The binder covered a surface formed by strands, a short helical stretch and neighboring loops of an archaeal thiamine-binding protein domain-containing protein.

Target sequence: MIIAELKIVPLGVSGTSLSSYVSKAVKEIKNSGVEYQVHATGTVIEAPSVEKVLKVTRKAHKAVLEAGAPRAITTLTFDERTDKEEKMSDRVKKSPSKIVKIHL

Starting binder, a 79-residue helical minibinder: MTAREARLAEIRAYFSSMGDYARRGLADADLADAMLRTIDSFDRDARAELTGPPDELDRETLAIFRKYRRIVRRERRRL

Predicted starting complex, target first:
Amino acid sequence: MIIAELKIVPLGVSGTSLSSYVSKAVKEIKNSGVEYQVHATGTVIEAPSVEKVLKVTRKAHKAVLEAGAPRAITTLTFDERTDKEEKMSDRVKKSPSKIVKIHL
Amino acid sequence: MTAREARLAEIRAYFSSMGDYARRGLADADLADAMLRTIDSFDRDARAELTGPPDELDRETLAIFRKYRRIVRRERRRL
Repeated sequence: MIIAELKIVPLGVSGTSLSSYVSKAVKEIKNSGVEYQVHATGTVIEAPSVEKVLKVTRKAHKAVLEAGAPRAITTLTFDERTDKEEKMSDRVKKSPSKIVKIHL
Repeated sequence: MTAREARLAEIRAYFSSMGDYARRGLADADLADAMLRTIDSFDRDARAELTGPPDELDRETLAIFRKYRRIVRRERRRL
């Protein structure tokens, strides 16, 4: 398993449109079926492979652009471990995934 | 939490992420200018939504734009 942190910062957007970009990015992460938690500092993702993380990230990034953001910056950090199985719950303080402030 | 407070928290988180990226070293002036234009867009929208003199939440919101404009301008000068 791999733990990743994803941040997407849409540019050329306004305060009135921010939440719509956030919701579209989160929808793609949710639809991928990976375990995830949305935090103020980013979205933490647990996936079986680097390829899965990259696929999810690409879809979330593209969703922001397709929603109308003319530009976006995406940062992705991997934490992969091969000496022991690790779950997102072992690394991330538990919080309700449905009621967490989201930034992109 | 009120809708206004939730929106302030969303704005604060968004600009915190922009600031974190900018502090790592901006790639070029074009990116810095895109950030500055985005900050100005948020500022314009917030001011257009005022229904009277700014209250505390309004002042906190406007202070975020001032803070991050200053950060991005500083990082732009280092290019």

All structures and binding effects here were predicted by computation, and none was measured. Each design modified the incumbent, the best binder so far, and was compared with it. Substituted residues are the binder's, and their contact partners are the target's.

## Design 1: L31W

Leu31, in helix 2, rested against target Ile73. The calculation strongly disfavored tryptophan. The ring lay on Arg71 instead, and the salt bridges from binder Asp30 to target Arg71 and binder Asp20 to target Lys7 disappeared, suggesting that it was too bulky.

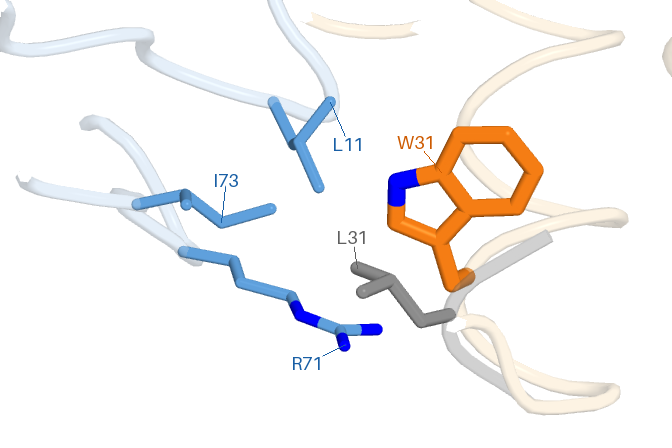
L31W beside target Leu11, Arg71 and Ile73, with the old side chain gray, the new one orange and target residues blue. Only one of the repeated predictions is pictured each time, with dashes for its possible hydrogen bonds; the text follows the consensus of the predictions, so the two can differ.

## Design 2: Y14N+D30E+F42M

In helix 1, Tyr14 touched target Val9, Pro10 and Leu18 and hydrogen-bonded to the Pro10 backbone. In helix 2, Asp30 paired with Arg71, and Phe42 covered Val13, Ser14, Gly15 and Leu18. The predicted effect was strongly negative. No reliable binding arrangement emerged, perhaps because both aromatic rings were gone.

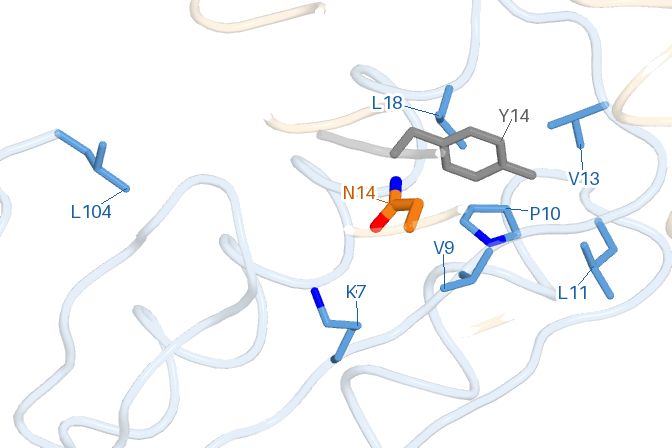
Y14N near target Val9, Pro10 and Leu18.

## Design 3: R7I+Y14F+D45V

Arg7 grazed target Gly15 and Thr16, Tyr14 held the Pro10 backbone, and Asp45 hydrogen-bonded to Ser14. This design scored far below the incumbent and could not be placed confidently. The new side chains cannot hydrogen-bond, a plausible handicap.

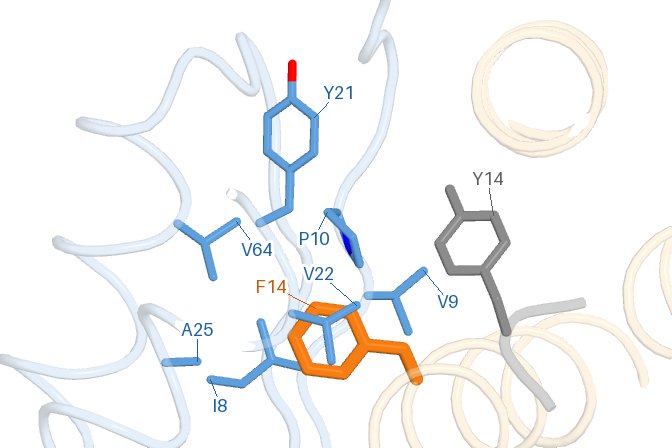
Y14F near target Val9, Pro10 and Val22.

## Design 4: E10R+D30E+F42K

Glu10 lay against target Leu18 and Ser19, Asp30 paired with Arg71, and Phe42 covered the Val13 loop. The substitutions were predicted to diminish binding sharply. With the complex uncertain, contacts offered no explanation, though lysine is a poor substitute for a packed ring.

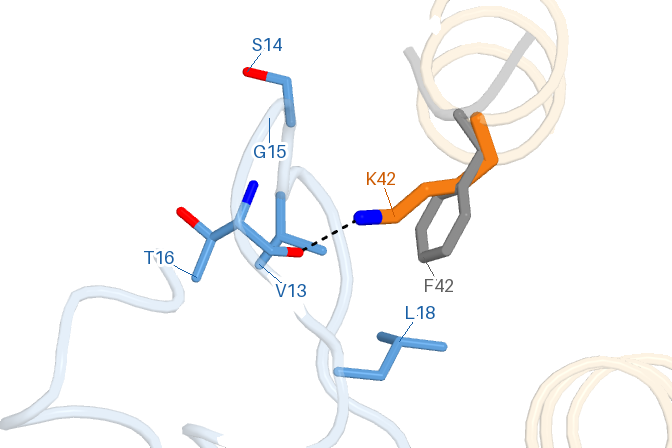
F42K near target Val13, Ser14, Gly15 and Leu18.

## Design 5: S17N+S41K+T61E

Ser17 brushed target Lys7, Val9 and His103, Ser41 hydrogen-bonded to the Val13 backbone, and Thr61, in helix 3, had no stable partner. The calculation favored this design, which became the incumbent.

Asn17 lay against Thr41 and hydrogen-bonded to its backbone, Lys41 lay along Val13 and Ser14, and Glu61 remained free. Binder Ala13 also reached target Thr41, while Asp20 lost its salt bridge. The longer side chains at 17 and 41 may have improved the fit, but their contributions were not separated.

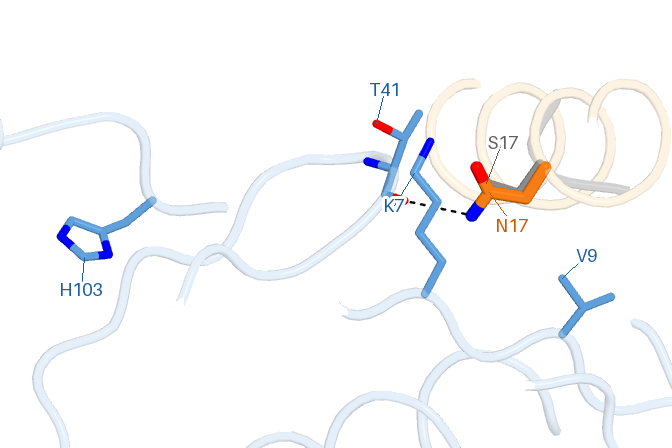
S17N near target Lys7, Val9, Thr41 and His103.

## Design 6: E10G+F42L

Glu10 and Phe42 both contacted target Leu18, with Phe42 also spanning Val13 to Gly15. The pair scored below the incumbent. Gly10 had no lasting contact, Leu42 kept only Ser14, and binder Arg7 lost a hydrogen bond to the target's Gly15 backbone. The smaller residues probably left this patch underfilled.

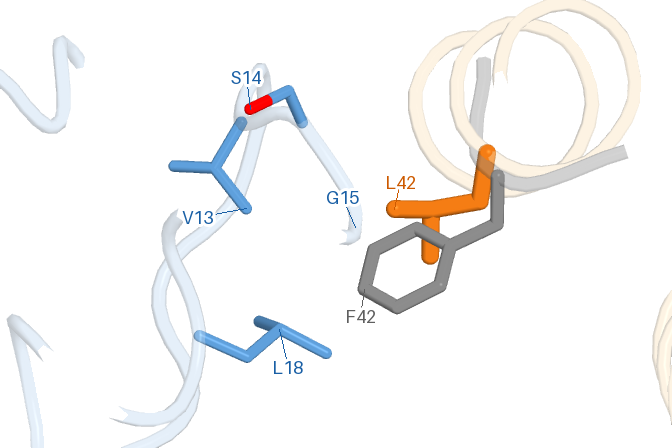
F42L near target Val13, Ser14, Gly15 and Leu18.

## Design 7: Y14M+M18L+R24T

Tyr14 gripped target Val9, Pro10 and Leu18, while Met18 skimmed Val9 and Leu11, and Arg24 skimmed Thr75. The predicted effect was negative.

Met14 kept Val9 and Leu18 but lost Pro10, and Thr24 fell out of contact. Binder Leu18 settled on target Val9 and Leu11, and binder Tyr21 gained Val9 and Thr75, but Asn17 left Thr41. The added packing apparently did not offset the hydrogen bonds lost at 14 and 17.

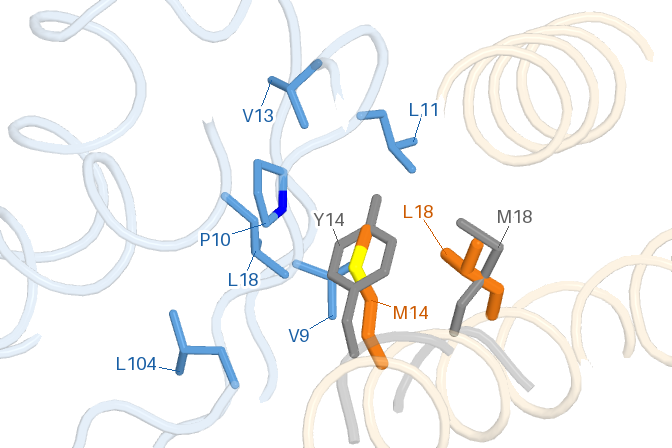
Y14M+M18L near target Val9, Pro10, Leu11 and Leu18.

## Design 8: N17Q+D30Q

Asn17 hydrogen-bonded to the target's Thr41 backbone, and Asp30 paired with Arg71. The glutamines were disfavored by the calculation. Gln17 touched Lys7 and Thr41 and bonded to the Ala40 backbone instead, while neutral Gln30 only grazed Arg71. Binder Arg24 also sat close to target Lys7, so poorer charge matching was a possible cause.

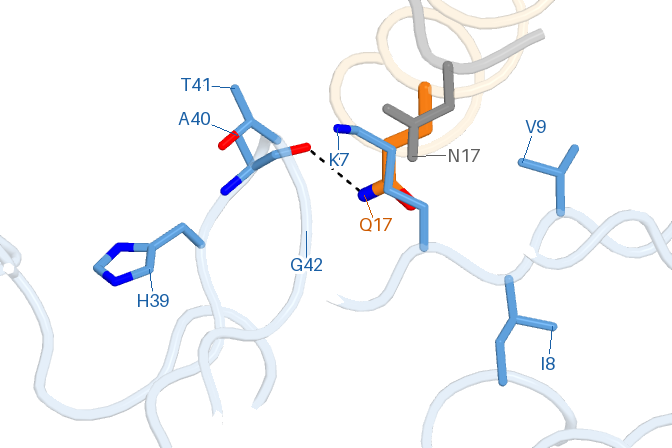
N17Q near target Lys7, Ala40 and Thr41.

## Design 9: A13N+Y14G

Ala13 sat against target Ala40 and Thr41, and Tyr14 against Val9, Pro10 and Leu18. The pair was predicted to diminish binding greatly. No dependable complex was found. Glycine removed the ring and may have loosened helix 1, while asparagine may have crowded its site.

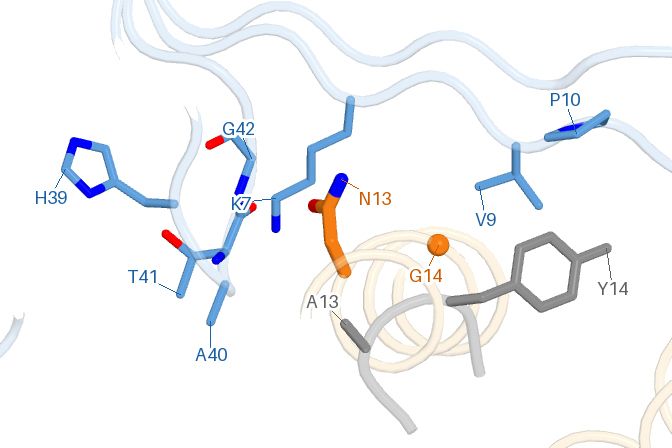
A13N+Y14G near target Val9, Pro10, Ala40 and Thr41.

## Design 10: R24Q+L31F

Arg24 lightly touched target Thr75, and Leu31 lay on Arg71 and Ile73. The design scored below the incumbent. Gln24 made no stable contact, and Phe31 kept both partners. The contacts explained little, although the ring may have fitted poorly, like tryptophan earlier.

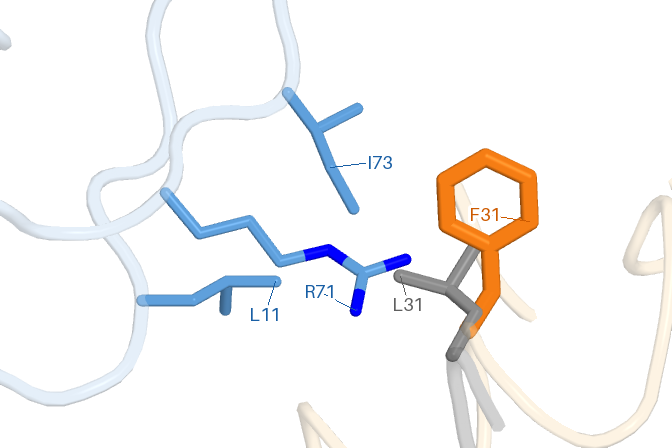
L31F beside target Leu11, Arg71 and Ile73.

## Design 11: A9I+G25H

Neither Ala9 nor Gly25, both in helix 1, consistently touched the target. The substitutions were predicted to boost binding and were carried forward. The new residues had no stable partners either, so contacts did not explain the gain. Replacing glycine might have steadied the helix.

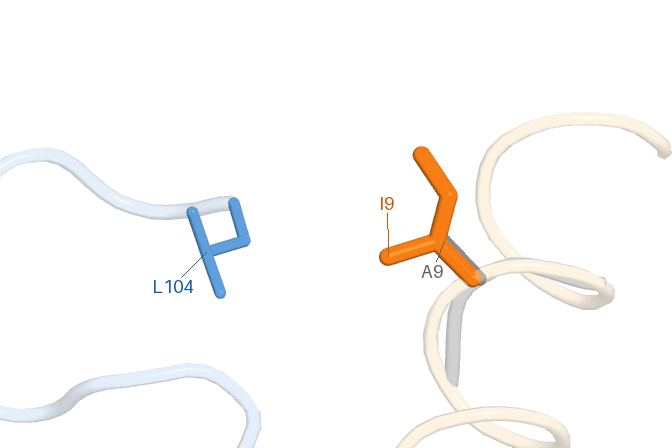
A9I near target Leu104.

## Design 12: A13G+N17S+Y21F

Ala13 touched target Ala40 and Thr41, Asn17 bonded to the Thr41 backbone, and Tyr21 lay on Ile73. The design scored about level with the incumbent, which stayed. Gly13 made only faint contact, but Ser17 kept the hydrogen bond, Phe21 kept Ile73, and binder Asp20 regained target Lys7. The main interactions seemed preserved.

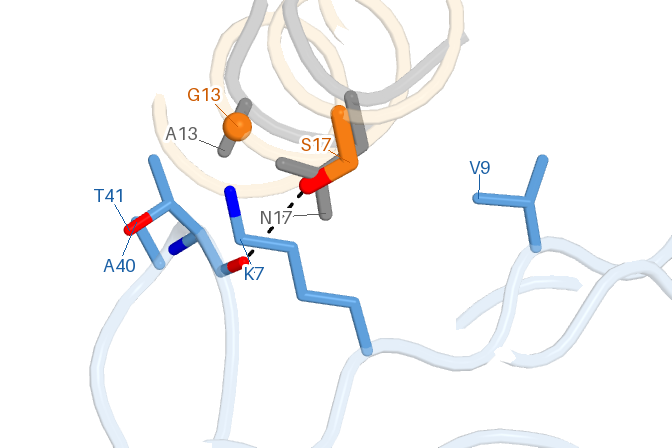
A13G+N17S near target Lys7, Val9, Ala40 and Thr41.

## Design 13: E10V+Y21R

Glu10 contacted target Leu18 and Ser19, and Tyr21 contacted Ile73. The calculation heavily disfavored the pair. Val10 kept only Leu18, and binder Arg7, Leu31 and Met35 lost target Gly15, Arg71 and Leu11, respectively. Arg21 still reached Ile73, but its charge probably suited that nonpolar residue poorly.

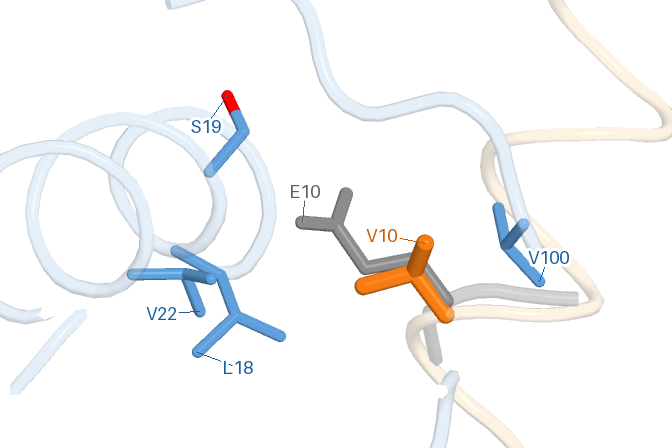
E10V near target Leu18, Ser19 and Val22.

## Design 14: A3P

Ala3, at the start of helix 1, had no regular target contact. The predicted effect was neutral, and the incumbent stayed. Pro3 also remained clear of the target, and a helix's first turn often tolerates proline.

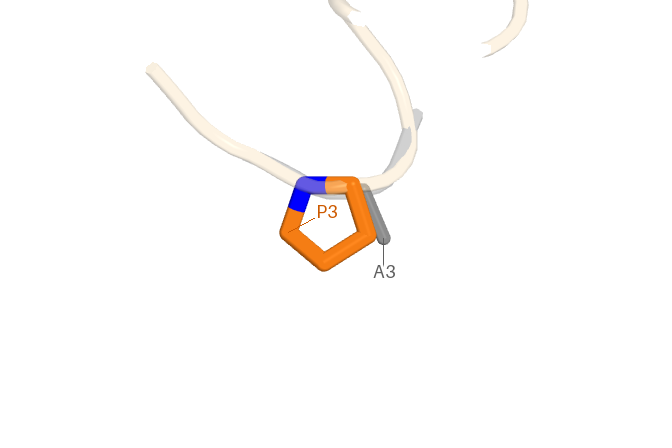
A3P, with no target residue close enough to draw.

## Design 15: E10F+A13T+Y14L

Glu10 touched target Leu18 and Ser19, Ala13 touched Ala40 and Thr41, and Tyr14 held Val9, Pro10 and Leu18. The design scored far below the incumbent.

Phe10 only grazed Leu18, and Leu14 lost both Leu18 and the Pro10 hydrogen bond. Thr13 bonded to the Ala40 backbone, but binder Asn17 lost its bond to Thr41. Helix 1 probably sat less snugly despite the greasier side chains.

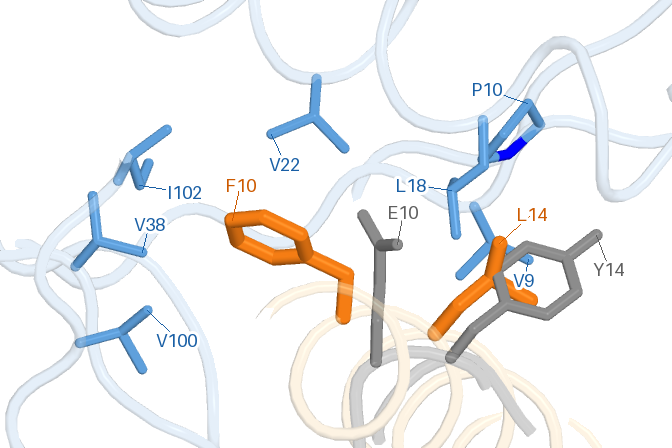
E10F+Y14L near target Val9, Pro10, Leu18 and Val22.

## Design 16: R7H

Arg7 hydrogen-bonded to the target's Gly15 backbone. The predicted effect of histidine was positive, and this design became the incumbent.

His7 merely brushed Gly15. Binder Glu49 gained target Thr16, while Met35 lost Leu11 and Phe42 lost Leu18. The shorter side chain may have let the loop settle against helix 2, but the contacts did not clearly explain the gain.

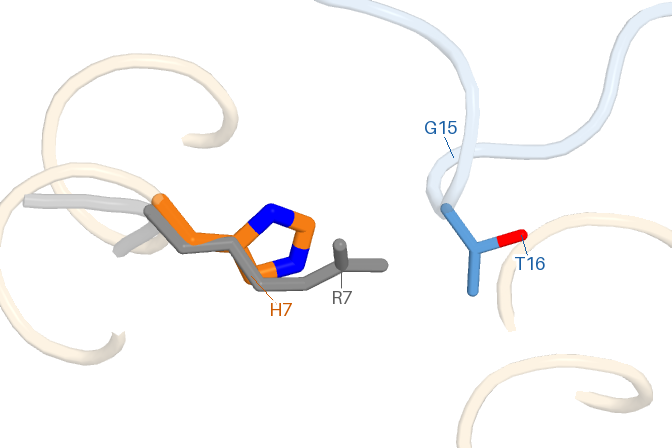
R7H near target Gly15 and Thr16.

## Design 17: M18L

Binder Met18 rested on target Val9. Leucine left predicted binding essentially unchanged and was not kept. It maintained that contact, and binder Glu10 gained a hydrogen bond to the target's Ser19 backbone. Either nonpolar side chain seemed adequate.

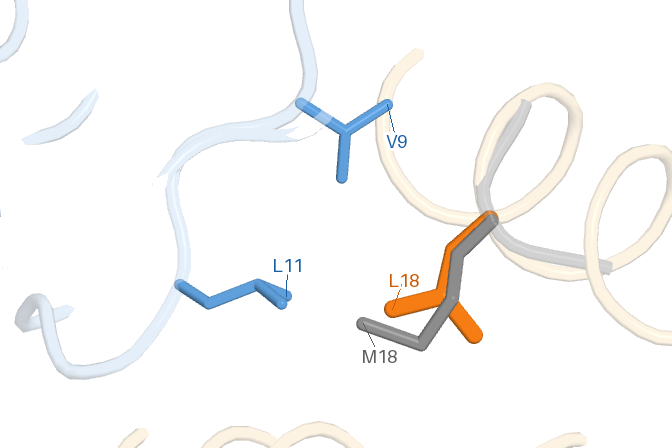
M18L near target Val9 and Leu11.

## Design 18: Y14R+N17Q+L31I

Tyr14 held target Val9, Pro10 and Leu18, Asn17 bonded to the Thr41 backbone, and Leu31 touched Arg71 and Ile73. The calculation strongly disfavored the combination.

Arg14 left Val9 and Pro10, lying on Leu18 and Val22 and bonding to the Ile8 backbone. Gln17 bonded to the Ile8 and Ala40 backbones, and Ile31 lost Arg71. The new hydrogen bonds apparently could not make up for the lost packing.

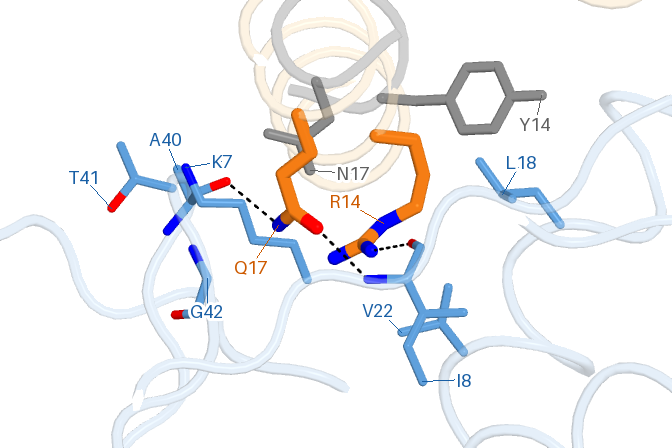
Y14R+N17Q near target Ile8, Leu18, Val22 and Ala40.

## The best design

Design 16, carrying R7H+A9I+S17N+G25H+S41K+T61E, was the best overall. It scored far above the starting binder, with a confidently predicted interface.

Final sequence: MTAREAHLIEIRAYFSNMGDYARRHLADADLADAMLRTIDKFDRDARAELTGPPDELDREELAIFRKYRRIVRRERRRL

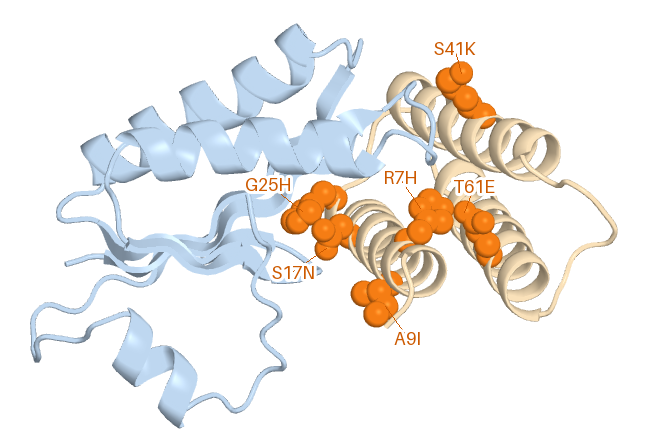
The final complex, with the target pale blue, the binder pale orange and side chains that differ from the start as orange spheres.

## What the target wanted

On helix 1, the predictions favored Tyr14, covering target Val9, Pro10 and Leu18 and bonding to the Pro10 backbone. Every design that replaced it scored lower, though always alongside other substitutions. They also favored Glu10 against target Leu18 and Ser19, a small residue at 13, and a short hydrogen-bonding residue at 17 for the Thr41 backbone. Methionine or leucine served at 18, and an aromatic ring at 21 suited target Ile73. At 7, histidine was preferred to arginine.

On helix 2, the predictions favored Asp30 opposite target Arg71 and Leu31 over Arg71 and Ile73. Binder Thr38, Lys41, Phe42, Asp45 and Glu49 lined the target's Leu11 to Thr16 stretch, combining packing with hydrogen bonds to Gly12 and Ser14.

The clearest thing to avoid was tryptophan at 31. Evidence from combined substitutions also argued against losing the rings at 14 and 42, replacing Glu10 or Asp30, and placing glutamine at 17 or arginine at 21.